Nanobody mutations against a bacterial helix-turn-helix protein

The target was a bacterial helix-turn-helix conjugative transposon-like domain-containing protein.

Target sequence: MGNPNLLPYETIVRATNGEPEAVDEVLRHYSKQIRIAAIENGHIDRDTEDSIKQRLVTALFKFRFDEQKV

Starting nanobody, numbered sequentially along the chain: QVQLQESGGGLVQPGGSLRLSCAASGFTVGDYYMSWVRQAPGEGREWVSTISPHGRDTYYADSVKGRFTIARDNVKNTLYLLMDSLKSDDTAVYYCARLGSVGSGKTYWGQGTQVTVSS

Structure prediction before any mutation:
């Protein structure tokens, strides 16, 4: 039985290429962690959930496109 | 054959506004993640913004969030970047990019359009 985190590695590569299904899969894979982090006062804080999703997707595109000048 | 052509750049004062356009041919912009990426002279590339294939999800680098808006016009097959409250740090060549598809790592780029923010 493989480590669940190993599957997101391959999917992360496809997501950085912009494949819509791969981006969705990354979001679904981390959906529990996103929802837990967004819970306040026993309820889901949608603004916090959206912010965490934004950061995750932002990290994917920064990984794809950012380049340090050598 | 995929082609992207940026336009709308220019010289603008700090606090000014510009709208960049990216005319696409050879594919439908609505079917792909489309991005704006910029590169200042002597610097590496910096991701700026991305819009999803559905057209409703938009993503921004922290450096431009709240000031830039990415948009898509499916009738004209054109991607836009609306830039407000421009700063000198925004000076760069701006490229639109189409991310690759399954089985290809190739990203398609335009030739770029220069944005210069100077007092």
């Amino acid at each position: 039985m493989g480590n669940p985190n190993l599957l997101p590695y391959e999917t992360i590569v496809r997501a950085t290429n912009g494949e819509p299904e791969a981006v969705d899969e990354v979001l679904r894979h981390y959906s529990k962690q996103i929802r837990i982090a967004a819970i306040e006062n026993g309820h889901i804080d949608r603004d916090t959930e959206d912010s965490i999703k934004q950061r995750l997707v932002t990290a994917l595109f920064k990984f794809r496109f950012d380049e340090q000048k050598v | 054959q995929v082609q992207l052509q940026e336009s709308g750049g220019g010289l603008v004062q700090p606090g000014g506004s510009l709208r960049l356009s990216c005319a696409a041919s050879g594919f439908t912009v609505g079917d792909y993640y489309m991005s704006w990426v910029r590169q200042a002279p002597g610097e590496g590339r910096e991701w700026v913004s991305t819009i999803s294939p559905h057209g409703r999800d938009t993503y921004y680098a922290d450096s431009v969030k709240g000031r830039f808006t990415i948009a898509r016009d499916n009738v004209k097959n054109t991607l836009y970047l609306l830039m407000d409250s421009l700063k000198s740090d925004d000076t760069a060549v701006y490229y639109c990019a189409r991310l690759g598809s399954v089985g290809s790592g190739k990203t398609y780029w335009g030739q770029g359009t220069q944005v210069t923010v100077s007092s």

Every structure described here, and every gain, loss or lack of change, was estimated by computation and not measured.

Round 1. S35Y replaced a small CDR1 serine that lay against the target's Phe65. The variant was predicted to bind worse than the starting design, which remained the baseline. No reliable pose emerged, so the new contacts were unknown, but a tyrosine ring may have been too large for the space beside Phe65.

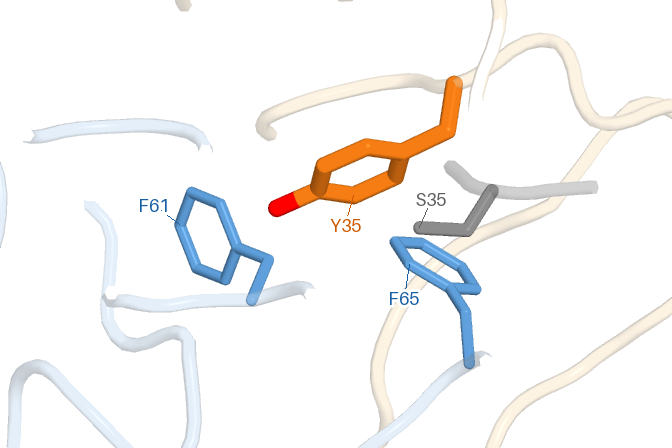
S35Y beside target Phe61 and Phe65, with the old side chain in gray, the new one in orange and target residues in blue. Dashes in these pictures mark polar contacts in a single prediction; the discussion ignores those that don't recur across predictions.

Round 2. T50E put a glutamate in place of the CDR2 threonine that touched target Phe61. The mutation was predicted to be damaging and was dropped. The complex could not be modelled with confidence. A plausible cause was the cost of stripping water from a carboxylate next to a nonpolar ring.

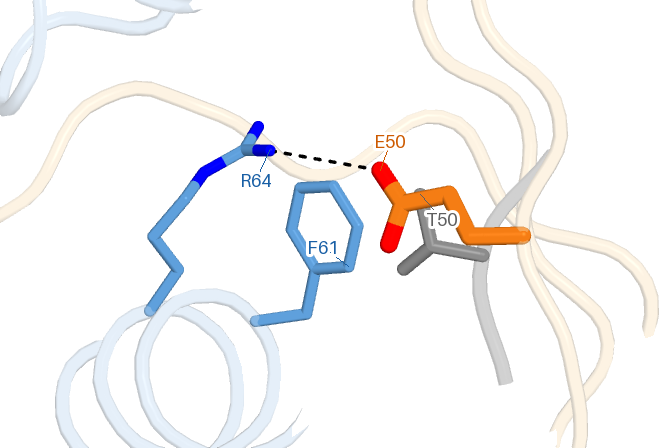
T50E with target Phe61 and Arg64.

Round 3. G105P changed a CDR3 glycine whose backbone was hydrogen-bonded to target Arg64. This design was predicted to bind better and became the baseline. Pro105 lacked that bond and only grazed target Glu19, while the binder's Val102 lost its packing against Glu19. The contacts did not explain the gain, although removing a flexible glycine may have steadied the loop.

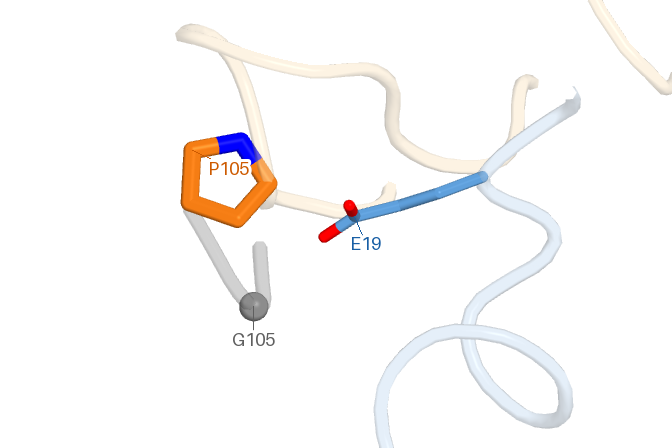
G105P near target Glu19, with the old binder laid onto the new pose.

Round 4. L99H/S101N altered two CDR3 residues: Leu99 rested on target Asn17, Gly18, Phe61 and Phe65, and Ser101 just reached target Glu19 and Pro20. The pair was predicted to be damaging and was not kept. His99 retained all those neighbours and added a hydrogen bond to the Asn17 backbone, while Asn101 settled against Pro20. A polar imidazole may have suited the phenylalanines less well than leucine did, but the two mutations were not separated.

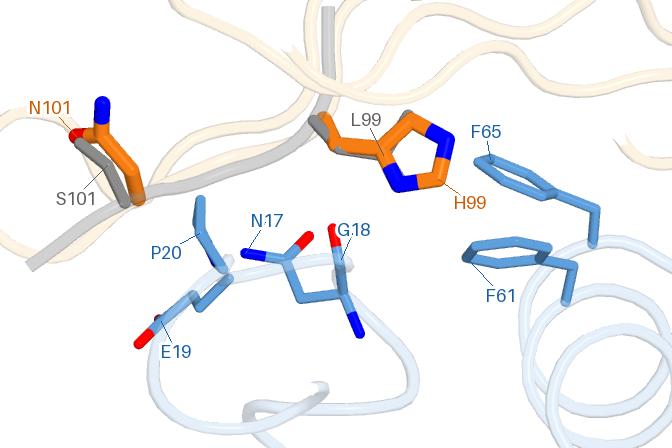
L99H/S101N among target Asn17, Gly18, Glu19, Pro20, Phe61 and Phe65.

Round 5. Y33V/A97G shortened CDR1 Tyr33, which covered target Pro20, Val23 and Phe61, and CDR3 Ala97, which lightly touched target Phe65. The variant was predicted to bind far worse, and the baseline stood. It gave no dependable pose. Losing the ring could have uncovered a hydrophobic patch, and glycine could have loosened the base of CDR3; either might have contributed.

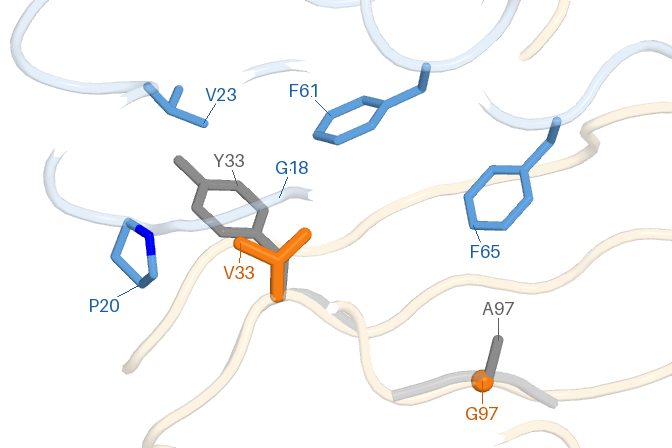
Y33V/A97G laid onto the earlier design's pose, with target Gly18, Pro20, Val23, Phe61 and Phe65.

Round 6. Y33I changed only the tyrosine lying over target Pro20, Val23 and Phe61. It was predicted to be severely damaging and was discarded. Although no pose could be trusted, the result isolated position 33. Hydrophobicity alone seemed insufficient, perhaps because a short, branched side chain could not span the surface covered by a flat ring.

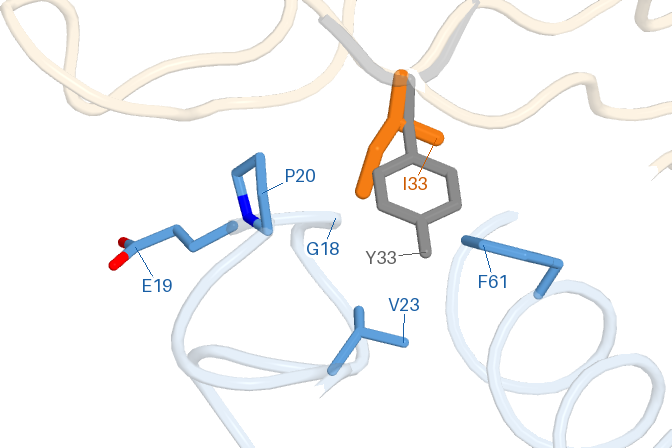
Y33I superposed on the earlier design's pose, near target Pro20, Val23 and Phe61.

Round 7. G100D added an acidic side chain to the CDR3 glycine that shared a backbone-to-backbone hydrogen bond with target Asn17. Worse binding was predicted, so glycine stayed. Asp100 preserved the bond, and the binder's Thr107 gained contact with target Phe65, leaving no obvious explanation among the contacts. The loop may have needed a backbone shape or a close approach that was easiest for glycine.

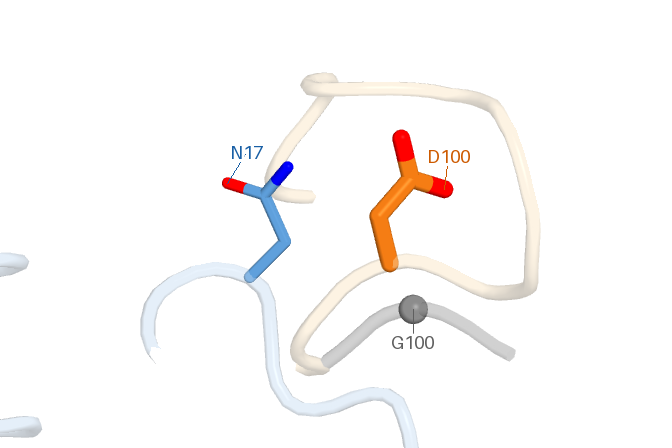
G100D beside target Asn17.

Round 8. V102S/T107I replaced CDR3 Val102, which in this baseline leaned on target Glu21, and Thr107, which hydrogen-bonded to target Arg64. Together the mutations were predicted to be advantageous, and both entered the baseline. Ser102 only brushed target Glu19, whereas Ile107 exchanged the hydrogen bond for packing against target Asn17 and Phe65. More nonpolar cover for Phe65 was a plausible benefit, as was a polar residue at the interface rim, but neither mutation could be credited alone.

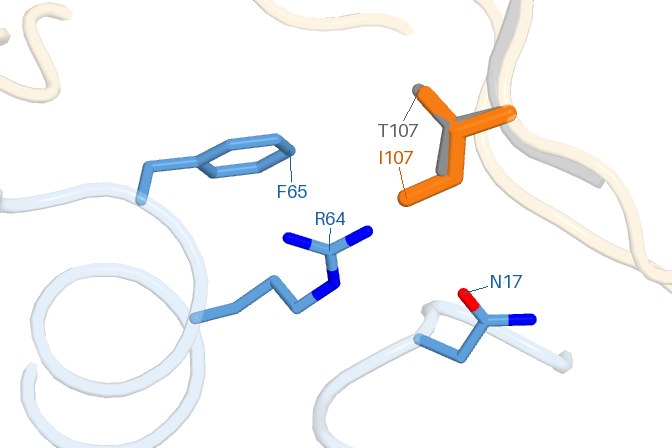
T107I with target Asn17, Arg64 and Phe65.

Round 9. Y33D substituted aspartate for the binder tyrosine that contacted target Pro20, Val23 and Phe61. The design was predicted to bind much worse and was set aside. No convincing pose was found. Aspartate brought charge to a nonpolar patch, but since isoleucine had also fared very poorly, loss of the broad ring was the likelier common cause.

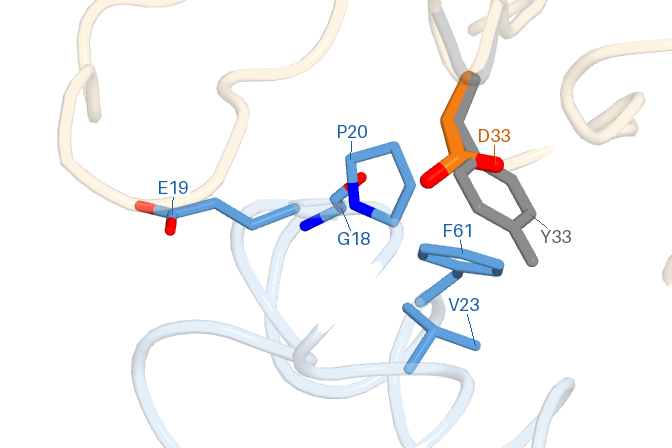
Y33D laid onto the earlier design's pose, facing target Pro20, Val23 and Phe61.

Round 10. G100Y placed an aromatic side chain on the CDR3 glycine whose backbone paired with that of target Asn17. The mutation was predicted to be strongly damaging, leaving the baseline unchanged. Tyr100 lost the hydrogen bond and scarcely reached Asn17. The binder's Pro105 lost a backbone bond it had by then formed with Asn17, and Ile107 traded Asn17 for target Arg64. The backbone bond from binder Thr58 to target Gln54 also disappeared. The bulky ring probably displaced CDR3 and disturbed the wider fit.

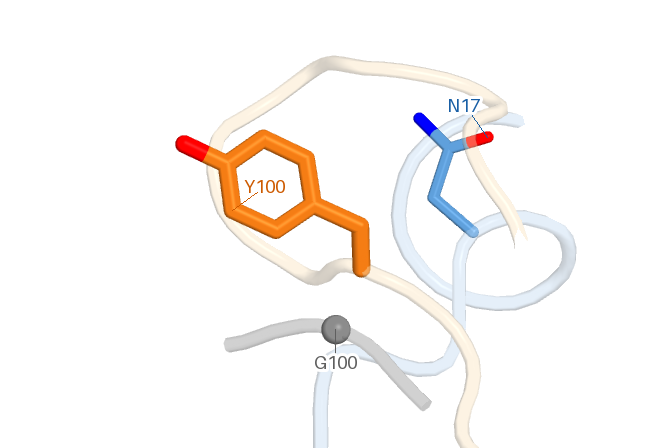
G100Y next to target Asn17.

Round 11. D57Q changed a CDR2 aspartate that had no consistent contact with the target. The variant was predicted to bind better and was adopted as the baseline. Gln57 made light contact with target Gln54, and the binder's nearby Tyr59 gained packing against target Phe61. A longer, neutral side chain may have let this edge of CDR2 settle more closely.

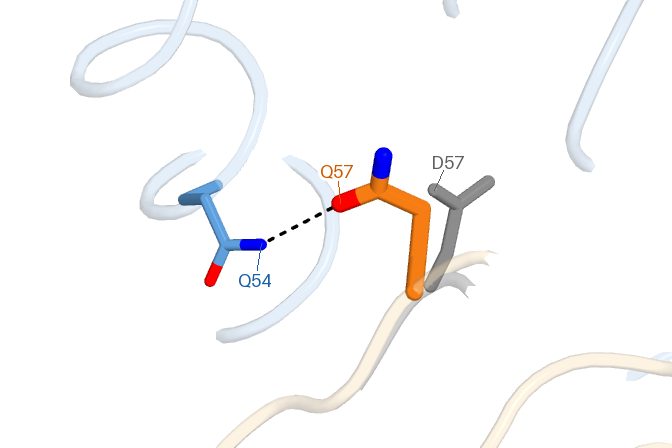
D57Q with target Gln54.

Round 12. T58S removed a methyl group from the binder's Thr58, whose backbone hydrogen-bonded to target Gln54. It was predicted to be tolerated, with no clear advantage, so threonine was retained. Ser58 kept the bond, and the binder's Ser102 gained a backbone hydrogen bond to target Glu19. Because position 58 engaged the target through its main chain, the methyl group probably mattered little.

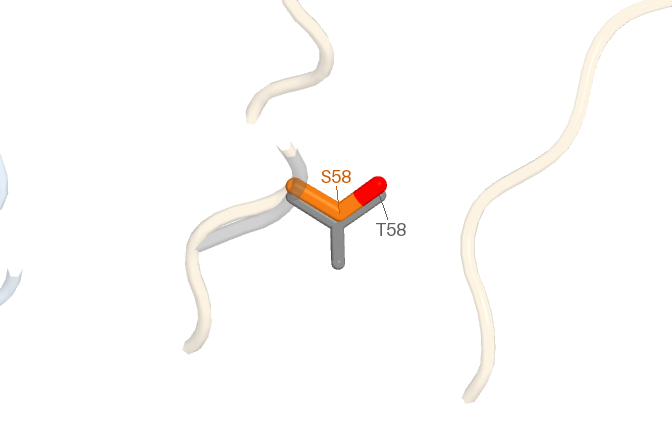
T58S, with no target residue close enough to be drawn.

Round 13. G100N introduced a neutral amide at the CDR3 glycine bonded to the backbone of target Asn17. This variant was predicted to bind worse and was not carried forward. Asn100 formed backbone bonds with both Asn17 and Glu19 of the target. Elsewhere in the binder, Ser35 and Ala97 gained packing on target Phe65 and Gly103 gained a backbone bond to Asn17, while Ile107 lost contact with Asn17. The added contacts did not account for the outcome. With aspartate and tyrosine also unfavorable, glycine's small size or backbone freedom appeared to matter.

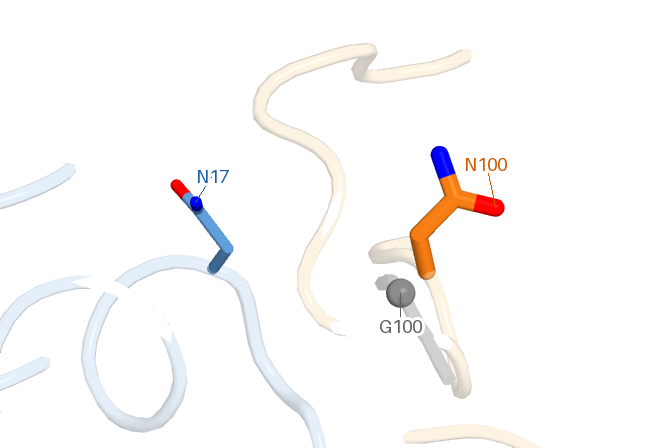
G100N alongside target Asn17.

Round 14. Y33D/S101R replaced binder Tyr33, now against target Gly18, Pro20, Val23 and Phe61, and Ser101, at the fringe of target Glu19 and Pro20. Far worse binding was predicted, and the pair was rejected. The binder could not be placed reliably. Any attraction between arginine and Glu19 evidently did not offset Y33D, which had been predicted to be very damaging by itself.

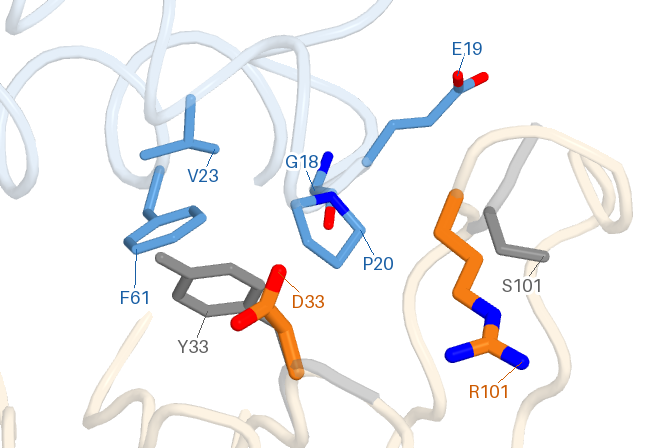
Y33D/S101R laid onto the earlier design's pose, with target Gly18, Glu19, Pro20, Val23 and Phe61.

Round 15. P53I/P105Q exchanged two prolines: CDR2 Pro53 sat against target Pro20, and CDR3 Pro105 made a backbone hydrogen bond to target Asn17. The combination was predicted to bind about as well as the baseline, which kept both prolines. Ile53 maintained the Pro20 contact, while Gln105 lost the bond and skimmed target Val13, Arg14 and Asn17. Neither ring seemed essential, though opposing effects could have cancelled. At position 105, being less flexible than glycine may have been enough.

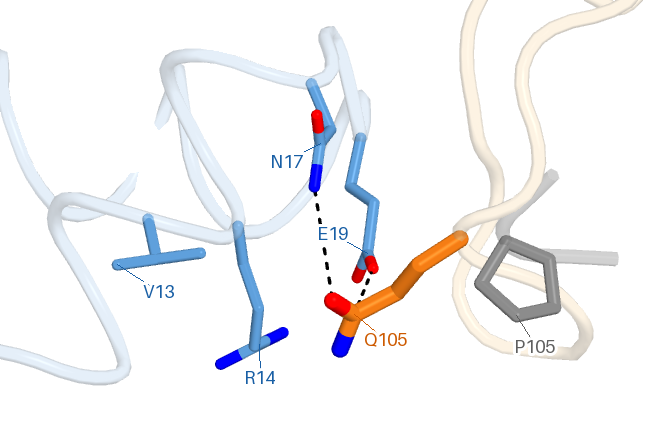
P105Q near target Val13, Arg14, Asn17 and Glu19.

Round 16. L99Y enlarged the CDR3 leucine nestled among target Asn17, Gly18, Phe61 and Phe65. The mutation was predicted to be highly damaging, and leucine stayed. Tyr99 touched the same residues, so lost contacts were not the explanation. Together with the histidine-containing variant, this suggested that the site fitted an aliphatic side chain better than a rigid ring bearing polar atoms.

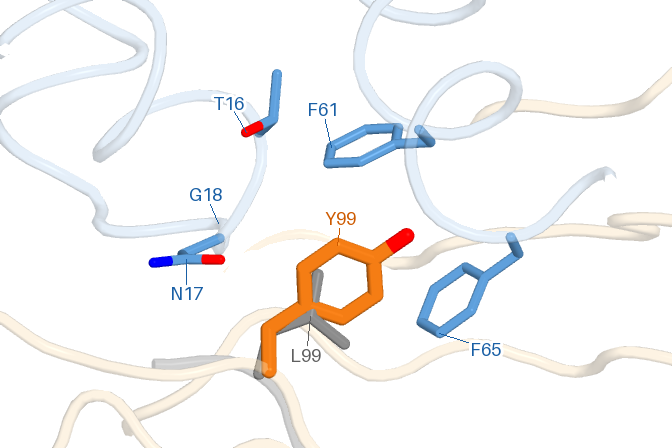
L99Y among target Thr16, Asn17, Gly18, Phe61 and Phe65.

Round 17. S102K/I107P changed binder Ser102, which grazed target Glu19, and Ile107, which now lay against target Asn17, Arg64 and Phe65. The design was predicted to bind far worse and was dropped. Lys102 still only grazed Glu19, and Pro107 kept Arg64 alone. The binder's Ser35 and Ala97 gained packing on Phe65, and its Arg45 packed against target Glu67 and moved away from the like charge of Arg64, but these shifts did not compensate. Proline may have removed useful packing and distorted the end of CDR3, although a contribution from lysine could not be excluded.

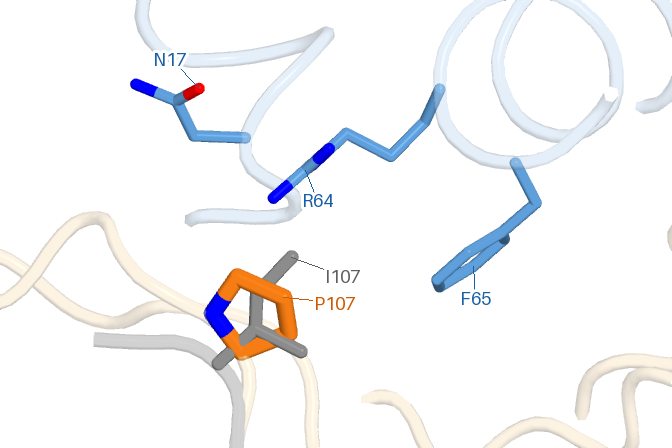
I107P with target Asn17, Arg64 and Phe65.

Round 18. S101I put a branched hydrophobic residue in place of the CDR3 serine that lightly touched target Glu19 and Pro20. The mutation was predicted to be tolerated without improving on the baseline, and it was not adopted. Ile101 made the same marginal contacts, while the binder's Ile107 lost its packing on target Asn17. Position 101 probably lay too near the rim for extra nonpolar surface to help.

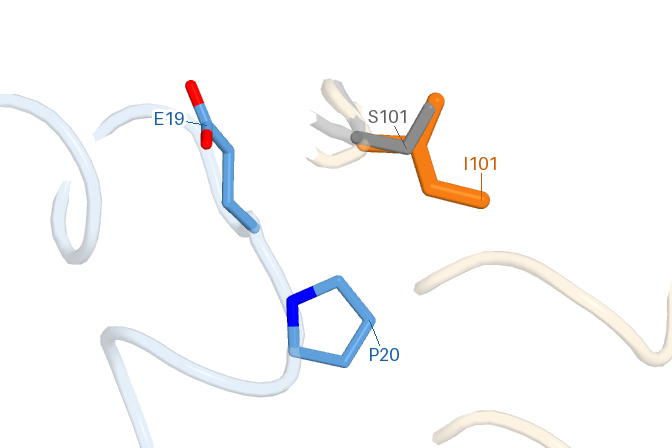
S101I beside target Glu19 and Pro20.

The best design overall carried D57Q/V102S/G105P/T107I, from rounds 3, 8 and 11. It was predicted to bind far better than the start, and its interface was modelled with moderate confidence.

Final sequence: QVQLQESGGGLVQPGGSLRLSCAASGFTVGDYYMSWVRQAPGEGREWVSTISPHGRQTYYADSVKGRFTIARDNVKNTLYLLMDSLKSDDTAVYYCARLGSSGSPKIYWGQGTQVTVSS

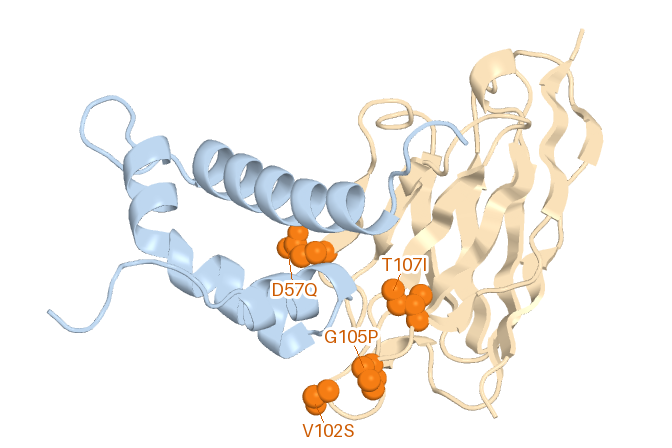
The whole final complex, with the target in pale blue, the binder in pale orange and side chains that differ from the start as orange spheres.

The predictions favored a binder that covered the target's helical Phe61 and Phe65 with closely fitting, largely nonpolar side chains. The binder's Val37, Trp47, Leu99, Ile107 and Trp109 surrounded Phe65, while its Tyr33, Trp47, Thr50, Tyr59 and Leu99 met Phe61. The clearest preferences were for tyrosine at 33, reaching across to target Pro20 and Val23, leucine at 99, and glycine at 100, paired with the backbone of target Asn17. Polar anchors included the backbone bond from binder Thr58 to target Gln54 and the salt bridge from binder Arg45 to target Glu67, although the framework contacts were never varied.

Around this core, the predictions favored neutral glutamine over aspartate at binder position 57, proline over glycine at 105, and serine at 102 together with isoleucine at 107. Positions 58 and 101 accepted the single substitutions tried, as did 53 and 105 when changed together. The predictions argued against bulk at 35, negative charge at 50, loss of the ring at 33, an aromatic ring at 99, a side chain at 100, and proline at 107 combined with lysine at 102.